Target, a DUF488 domain-containing protein from a candidate division WOR-3 bacterium: MLKLIYTLGTGTRGIDNFLKIIKNFHIETVVDVRRFPTSKIEDFKKERLLLRCLKEGIEYIHLGDELGGYRKGGYEKWTKSDAFKSGIDKVAKIANNKIVCIICAETLPWKCHRRFIGKKLLTMGYRVIHIIDEKHTWVPKNESSKQMAFK

Starting nanobody, numbered sequentially along its chain: QVQLVESGGGVVQPGRSLRLSCAASGSTSFAIGIGWYRQAPGKQRELVASINVVNGRTNYADSVKGRFTISRDNSKNTMYLQMNSLKPEDTAVYYCYANVLTAITPGFFELYDYWGQGTQVTVSS

Structure prediction before any mutation:
Amino acid sequence: MLKLIYTLGTGTRGIDNFLKIIKNFHIETVVDVRRFPTSKIEDFKKERLLLRCLKEGIEYIHLGDELGGYRKGGYEKWTKSDAFKSGIDKVAKIANNKIVCIICAETLPWKCHRRFIGKKLLTMGYRVIHIIDEKHTWVPKNESSKQMAFK
Amino acid sequence: QVQLVESGGGVVQPGRSLRLSCAASGSTSFAIGIGWYRQAPGKQRELVASINVVNGRTNYADSVKGRFTISRDNSKNTMYLQMNSLKPEDTAVYYCYANVLTAITPGFFELYDYWGQGTQVTVSS
Repeated sequence: MLKLIYTLGTGTRGIDNFLKIIKNFHIETVVDVRRFPTSKIEDFKKERLLLRCLKEGIEYIHLGDELGGYRKGGYEKWTKSDAFKSGIDKVAKIANNKIVCIICAETLPWKCHRRFIGKKLLTMGYRVIHIIDEKHTWVPKNESSKQMAFK
Repeated sequence: QVQLVESGGGVVQPGRSLRLSCAASGSTSFAIGIGWYRQAPGKQRELVASINVVNGRTNYADSVKGRFTISRDNSKNTMYLQMNSLKPEDTAVYYCYANVLTAITPGFFELYDYWGQGTQVTVSS
């Protein structure tokens, strides 16, 4: 099992496109890190997203209390909390056995709190790959040297 | 760019074994899936065996389960297909395949399918 975690923003995409992306990258578990897992798109409300994932054999776990954004004092400060550390440990345990994708609402990973989650996981030896769409991924230039290797 | 080069094909008698190899080369790329396909004359290309690179799980076509084993040696960037108890219906051109995140520019990758040139396997008495 490689130490690898995907991230994906739901953005304005539809559920069928979301699930196609999840399948293209062979993702087995979706970890939802939205503090408030709601959406203008019905299928991305927590309860509906759980059911849509389940229909496709994809596990859904909500870790918004531990890893969600919208933190007083900013998210970088939140990364030092016991709750954040607990959430990271839960993600790492799942990722030992399953291909994990962390999701939040923002399409662009550099605009989202998931970039801090990714930075923490990188220090733990994970490759972190930010999915943009069905065929495209991104890794920050200052972090890409640790993740750019053909095996 | 990723390049895939197969070897190990040939002509063998029924019941014998062959081992195919696929060497991968290239830079700034990450495979998420690798495998073997085959195409017999007049038939469509079909999946024979695959490895999910991330979780290491294998998948086999029903027609080859118990006879073929897919494996890889990460130190050599090489994938193998051990083919035992070969049958005339295994006669085909065998293709190495990889689904690879390929660098477009620094930090950005695109998911591509890469194919080898193919190697002929003929099982004939």

Nothing was measured in the lab; all structures and binding outcomes here were computed.

## Trial 1: N99K, F109W

With N99K and F109W in CDR3, the nanobody was predicted to bind better. Lys99 hydrogen-bonded to target Asn24, which Asn99 had only grazed, and reached His26. Trp109 kept the backbone pairing with target Thr137 and spread its larger ring over Val139, Glu143 and Ser144. Either could have helped, and both were carried forward.

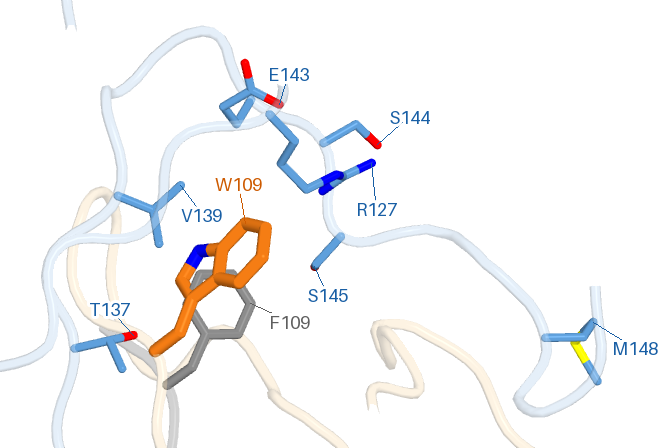
F109W near target Thr137, Val139, Glu143 and Ser144, with the old side chain gray, the new one orange and target residues blue. These views use one predicted model apiece and draw its polar contacts as dashes; only those that persist from model to model count as bonds in the text.

## Trial 2: T28I, N52K, E110R

T28I (CDR1), N52K (CDR2) and E110R (CDR3) together improved predicted binding. Lys52 replaced a hydrogen bond to target Glu28 with a salt bridge and lay against His26 and Ile99. Arg110 added a hydrogen bond to target His136, while Ile28, like the threonine, made little contact. The charge pairing plausibly contributed, though it was not isolated. All three joined the running best.

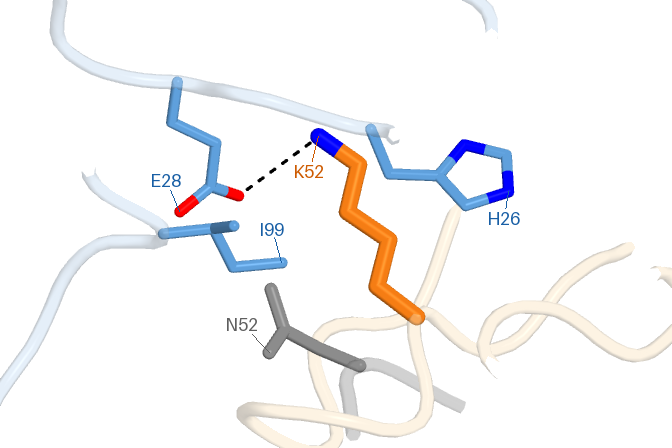
N52K with target His26, Glu28 and Ile99.

## Trial 3: F30E, R57H

The design carrying F30E in CDR1 and R57H in CDR2 was predicted to bind worse and was dropped. Glu30 left the hydrophobic patch of target Leu2, Leu4 and Ile129, a poor setting for a carboxylate. His57 hydrogen-bonded to target Glu28 but lacked the arginine's salt bridge and its bond to the Asn97 backbone.

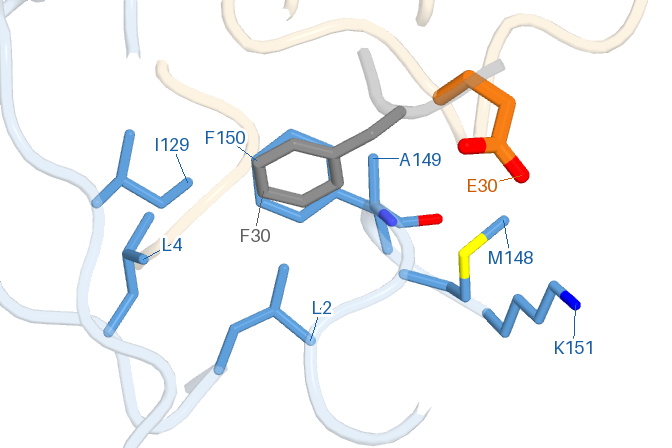
F30E with target Leu2, Leu4, Ile129, Phe150 and Lys151.

## Trial 4: S29R, V53A

S29R in CDR1 and V53A in CDR2 weakened predicted binding, and neither was kept. Both positions only skimmed the target before and after, so their own contacts did not explain the result. Elsewhere, binder Phe30 lost target Leu4 and binder Leu101 lost target Phe25, hinting at an indirect effect.

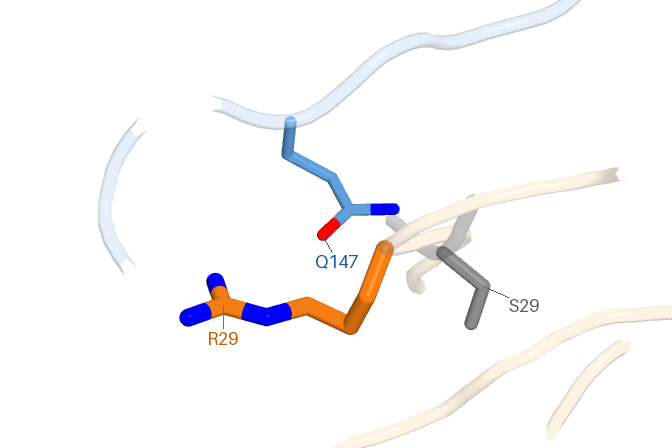
S29R with target Gln147.

## Trial 5: S29G, G33L

Two CDR1 substitutions, S29G and G33L, gave a design predicted to bind better. Leu33 rested against target His26, which glycine had scarcely reached, while position 29 remained peripheral. Binder Lys99 gained hydrogen bonds to target His26 and the Asn24 backbone, and the backbone of binder Ala103 bonded to target Ser145. Fuller packing around His26 or a more flexible loop may have helped. This became the running best.

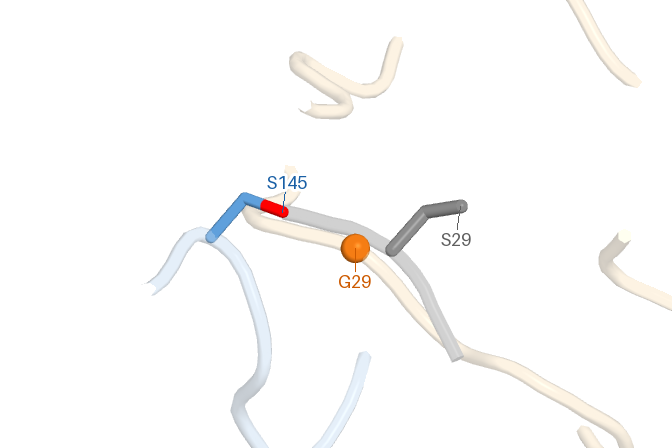
S29G with target Ser145.

## Trial 6: L33I, L101S, R110A

Predicted binding fell with L33I in CDR1 plus L101S and R110A in CDR3, so the running best stood. Ile33 still met target His26, but the small, polar Ser101 gave up the leucine's hydrophobic contacts with Phe25 and Ile129. Ala110 could not hydrogen-bond to target His136. Either shortened side chain could have been costly.

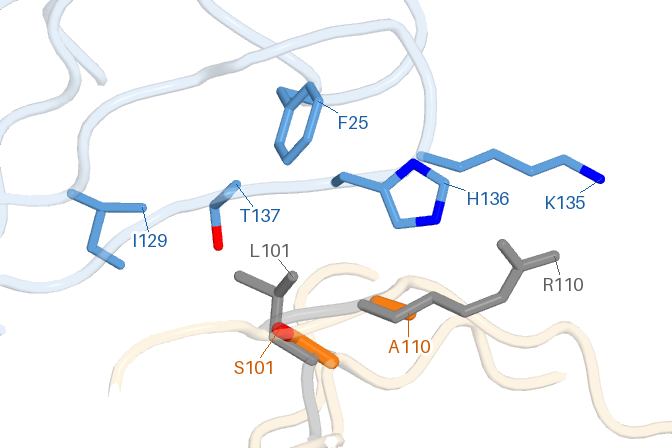
L101S and R110A with target Phe25, Ile129, Lys135 and His136.

## Trial 7: L33S, R110Q

L33S (CDR1) with R110Q (CDR3) was predicted to bind worse and was set aside. Ser33 added a hydrogen bond to target His26, whereas Gln110 lay against Lys135 and His136 without the arginine's hydrogen bond. Binder Asn55 and Lys99 also lost their bonds to the target backbone. The new polar contact apparently did not offset these losses.

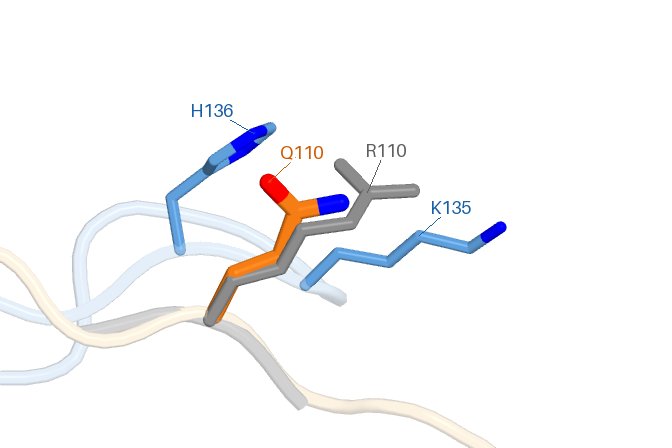
R110Q with target Lys135 and His136.

## Trial 8: F30I, A31G, I32V

F30I, A31G and I32V, all in CDR1, left predicted binding about the same and were not adopted. Phe30 had covered target Leu2, Leu4, Arg127, Ile129 and Gln147 and paired with the Ser145 backbone; Ile30 retained only Arg127. Gly31 drew away from target Ala149, and Val32 kept Phe25 but lost His26. These contacts seemed to matter less than their extent suggested.

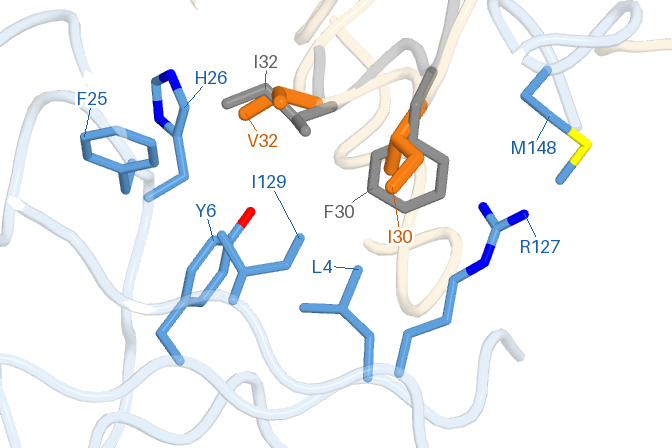
F30I and I32V with target Leu4, Phe25, His26, Arg127 and Ile129.

## Trial 9: F30I, I34V

Pairing F30I with I34V in CDR1 made no real difference to predicted binding, and the running best stayed. Ile30 touched target Arg127 and Met148 in place of the phenylalanine's broad patch, and Val34 preserved the contact with Phe150. An aromatic ring at position 30 again appeared dispensable.

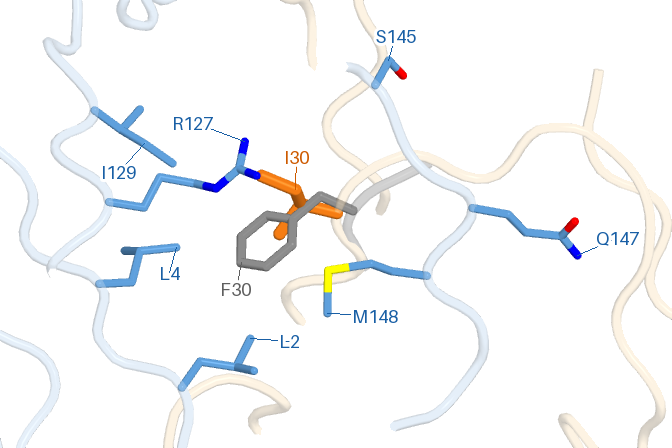
F30I with target Leu2, Leu4, Arg127, Ile129 and Met148.

## Trial 10: I34F, W109Q

The design with I34F (CDR1) and W109Q (CDR3) was predicted to bind about as well as the running best, which it did not replace. The pose shifted, and Phe34 lost target Phe150 while binder Phe30 picked it up. Gln109 gave up the tryptophan's broad packing but kept the backbone pairing with target Thr137, hydrogen-bonded to that residue and touched Met148. The rearrangement may have compensated for the lost ring.

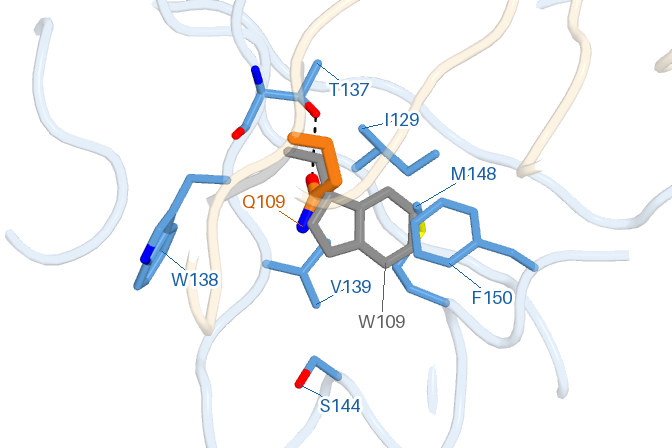
W109Q with target Thr137, Val139, Ser144 and Met148.

## Trial 11: T102K, L111F

T102K and L111F in CDR3 were predicted to make binding far worse and were discarded. Lys102 found no stable partner, though the threonine had only brushed target Ser145. Phe111 kept target Phe25 and the backbone pairing with Lys135 but no longer packed against that lysine. Binder Ile32 also lost target Phe25, so the bulkier ring may have crowded this site.

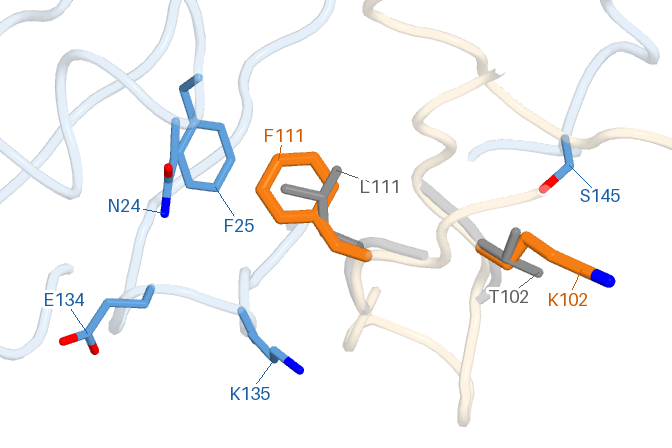
L111F and T102K with target Phe25, Lys135 and Ser145.

## Trial 12: F30L, N55D

With F30L in CDR1 and N55D in CDR2, the nanobody was predicted to bind far worse, and both were dropped. Leu30 traded the phenylalanine's contacts for target Met148. Asp55 kept target Met1 but lost Ile99 and the hydrogen bonds to Glu28 and the Asn97 backbone. Aspartate lacks the amide's hydrogen-bond donor and would be expected to repel Glu28.

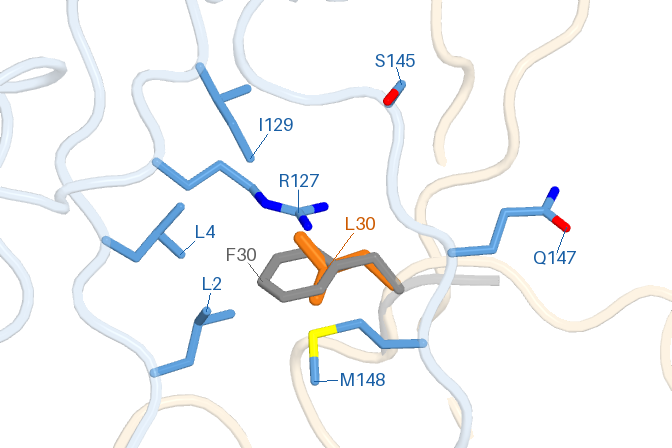
F30L with target Leu2, Leu4, Arg127, Ile129 and Met148.

## Trial 13: G29A, F30L, A103S

Predicted binding was essentially unchanged by G29A and F30L in CDR1 with A103S in CDR3, and none was retained. Ala29 stayed peripheral, Leu30 only grazed the phenylalanine's former patch, and Ser103 lost the backbone hydrogen bond to target Ser145. Since F30L was tolerated here, N55D was the likelier cause of the drop in trial 12.

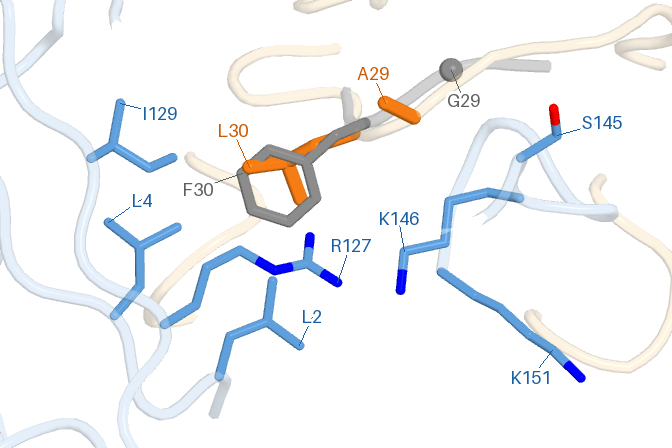
F30L and G29A with target Leu2, Leu4, Arg127 and Ile129.

## Trial 14: T102L, L111F

The CDR3 pair T102L and L111F was predicted to bind far worse and was rejected. The complex could not be modelled reliably, so no new contacts could be read. L111F was shared with trial 11, suggesting that leucine fitted better between target Phe25 and Lys135, but both trials also replaced binder Thr102.

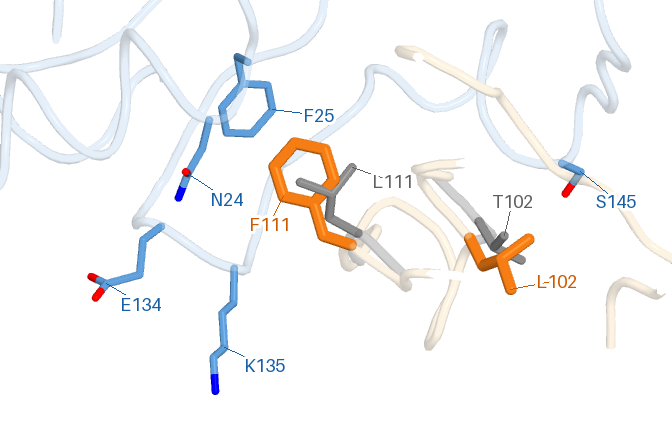
L111F and T102L with target Phe25, Lys135 and Ser145.

## Trial 15: G29V, K52H

G29V (CDR1) and K52H (CDR2) sharply reduced predicted binding, leaving the running best in place. Val29 remained at the fringe. His52 kept target His26 but lost Ile99 and the Glu28 salt bridge, and binder Asn55 lost its hydrogen bonds to Glu28 and Asn97. A shorter, mostly neutral side chain probably could not support this polar network.

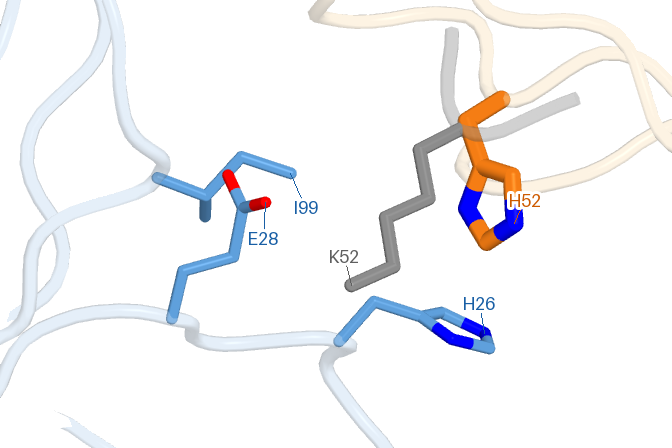
K52H with target His26, Glu28 and Ile99.

## Trial 16: K52Q, R110Q

A design with K52Q in CDR2 and R110Q in CDR3 was predicted to bind worse and was not kept. Gln52 preserved the packing against target His26 and Ile99 but could not form the Glu28 salt bridge. Gln110 again lacked the hydrogen bond to target His136. Packing alone seemed insufficient at one or both positions.

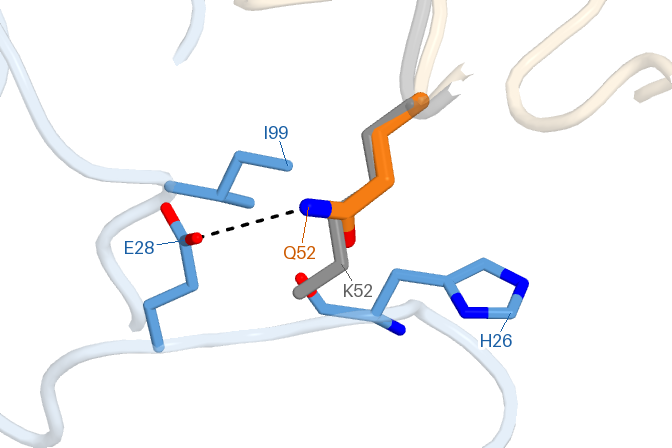
K52Q with target His26, Glu28 and Ile99.

## Trial 17: L33S, F108Y

L33S in CDR1 and F108Y in CDR3 lowered predicted binding, so neither was carried forward. Ser33 hydrogen-bonded to target His26, but binder Lys99 lost its own bond there. Tyr108 gained a hydrogen bond to target His136 and kept Trp138 while losing Ile132. As in trial 7, added polar contacts did not bring a better result.

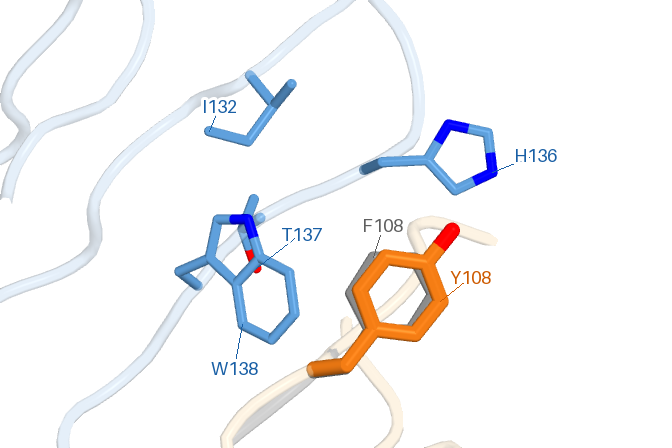
F108Y with target Ile132, His136 and Trp138.

## Trial 18: G29K, N55H, L111H

G29K (CDR1), N55H (CDR2) and L111H (CDR3) were together predicted to bind far worse and were discarded. No dependable pose emerged. Asn55 had bonded to target Glu28 and Asn97, and Leu111 had lain against Phe25. Histidine may have suited neither site, but the effects could not be separated.

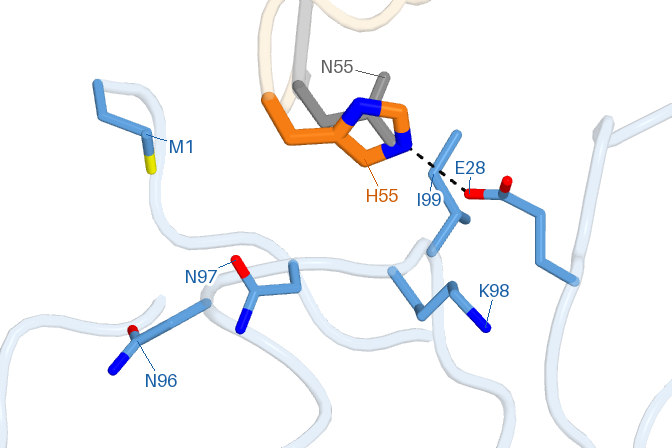
N55H with target Met1, Glu28, Asn97 and Ile99.

## The final design

The best design came from trial 5 and was predicted to bind far better than the start, with a confidently modelled interface. It carried T28I, S29G, G33L, N52K, N99K, F109W and E110R.

Final sequence: QVQLVESGGGVVQPGRSLRLSCAASGSIGFAILIGWYRQAPGKQRELVASIKVVNGRTNYADSVKGRFTISRDNSKNTMYLQMNSLKPEDTAVYYCYAKVLTAITPGFWRLYDYWGQGTQVTVSS

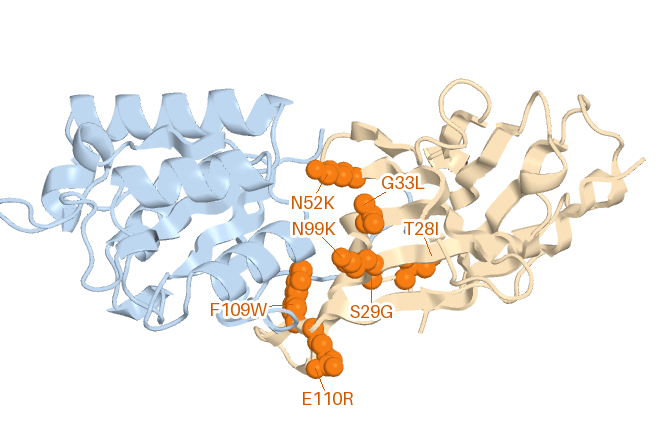
The final complex, with the target pale blue, the binder pale orange and side chains that differ from the start as orange spheres.

## What the target wants

Every trial combined substitutions, so single-position preferences are inferences. In CDR2, the predictions favored positive charge and hydrogen-bond donors around target Glu28 and the Asn97 backbone, supplied by binder Lys52, Asn55 and Arg57. Around target Asn24, Phe25 and His26, they favored a long donor at binder position 99 and aliphatic side chains at 32, 33, 101 and 111.

The favored CDR3 paired its backbone with target Lys135, Thr137 and Val139, with binder Phe108 against Trp138 and Arg110 bonded to His136. Binder positions 30, 34 and 109 were more forgiving, accepting some other side chains with little predicted change.

The predictions argued against acidic residues at binder positions 30 and 55, losing the positive charge at 52, 57 or 110, serine at 33 or 101, and rings at 111.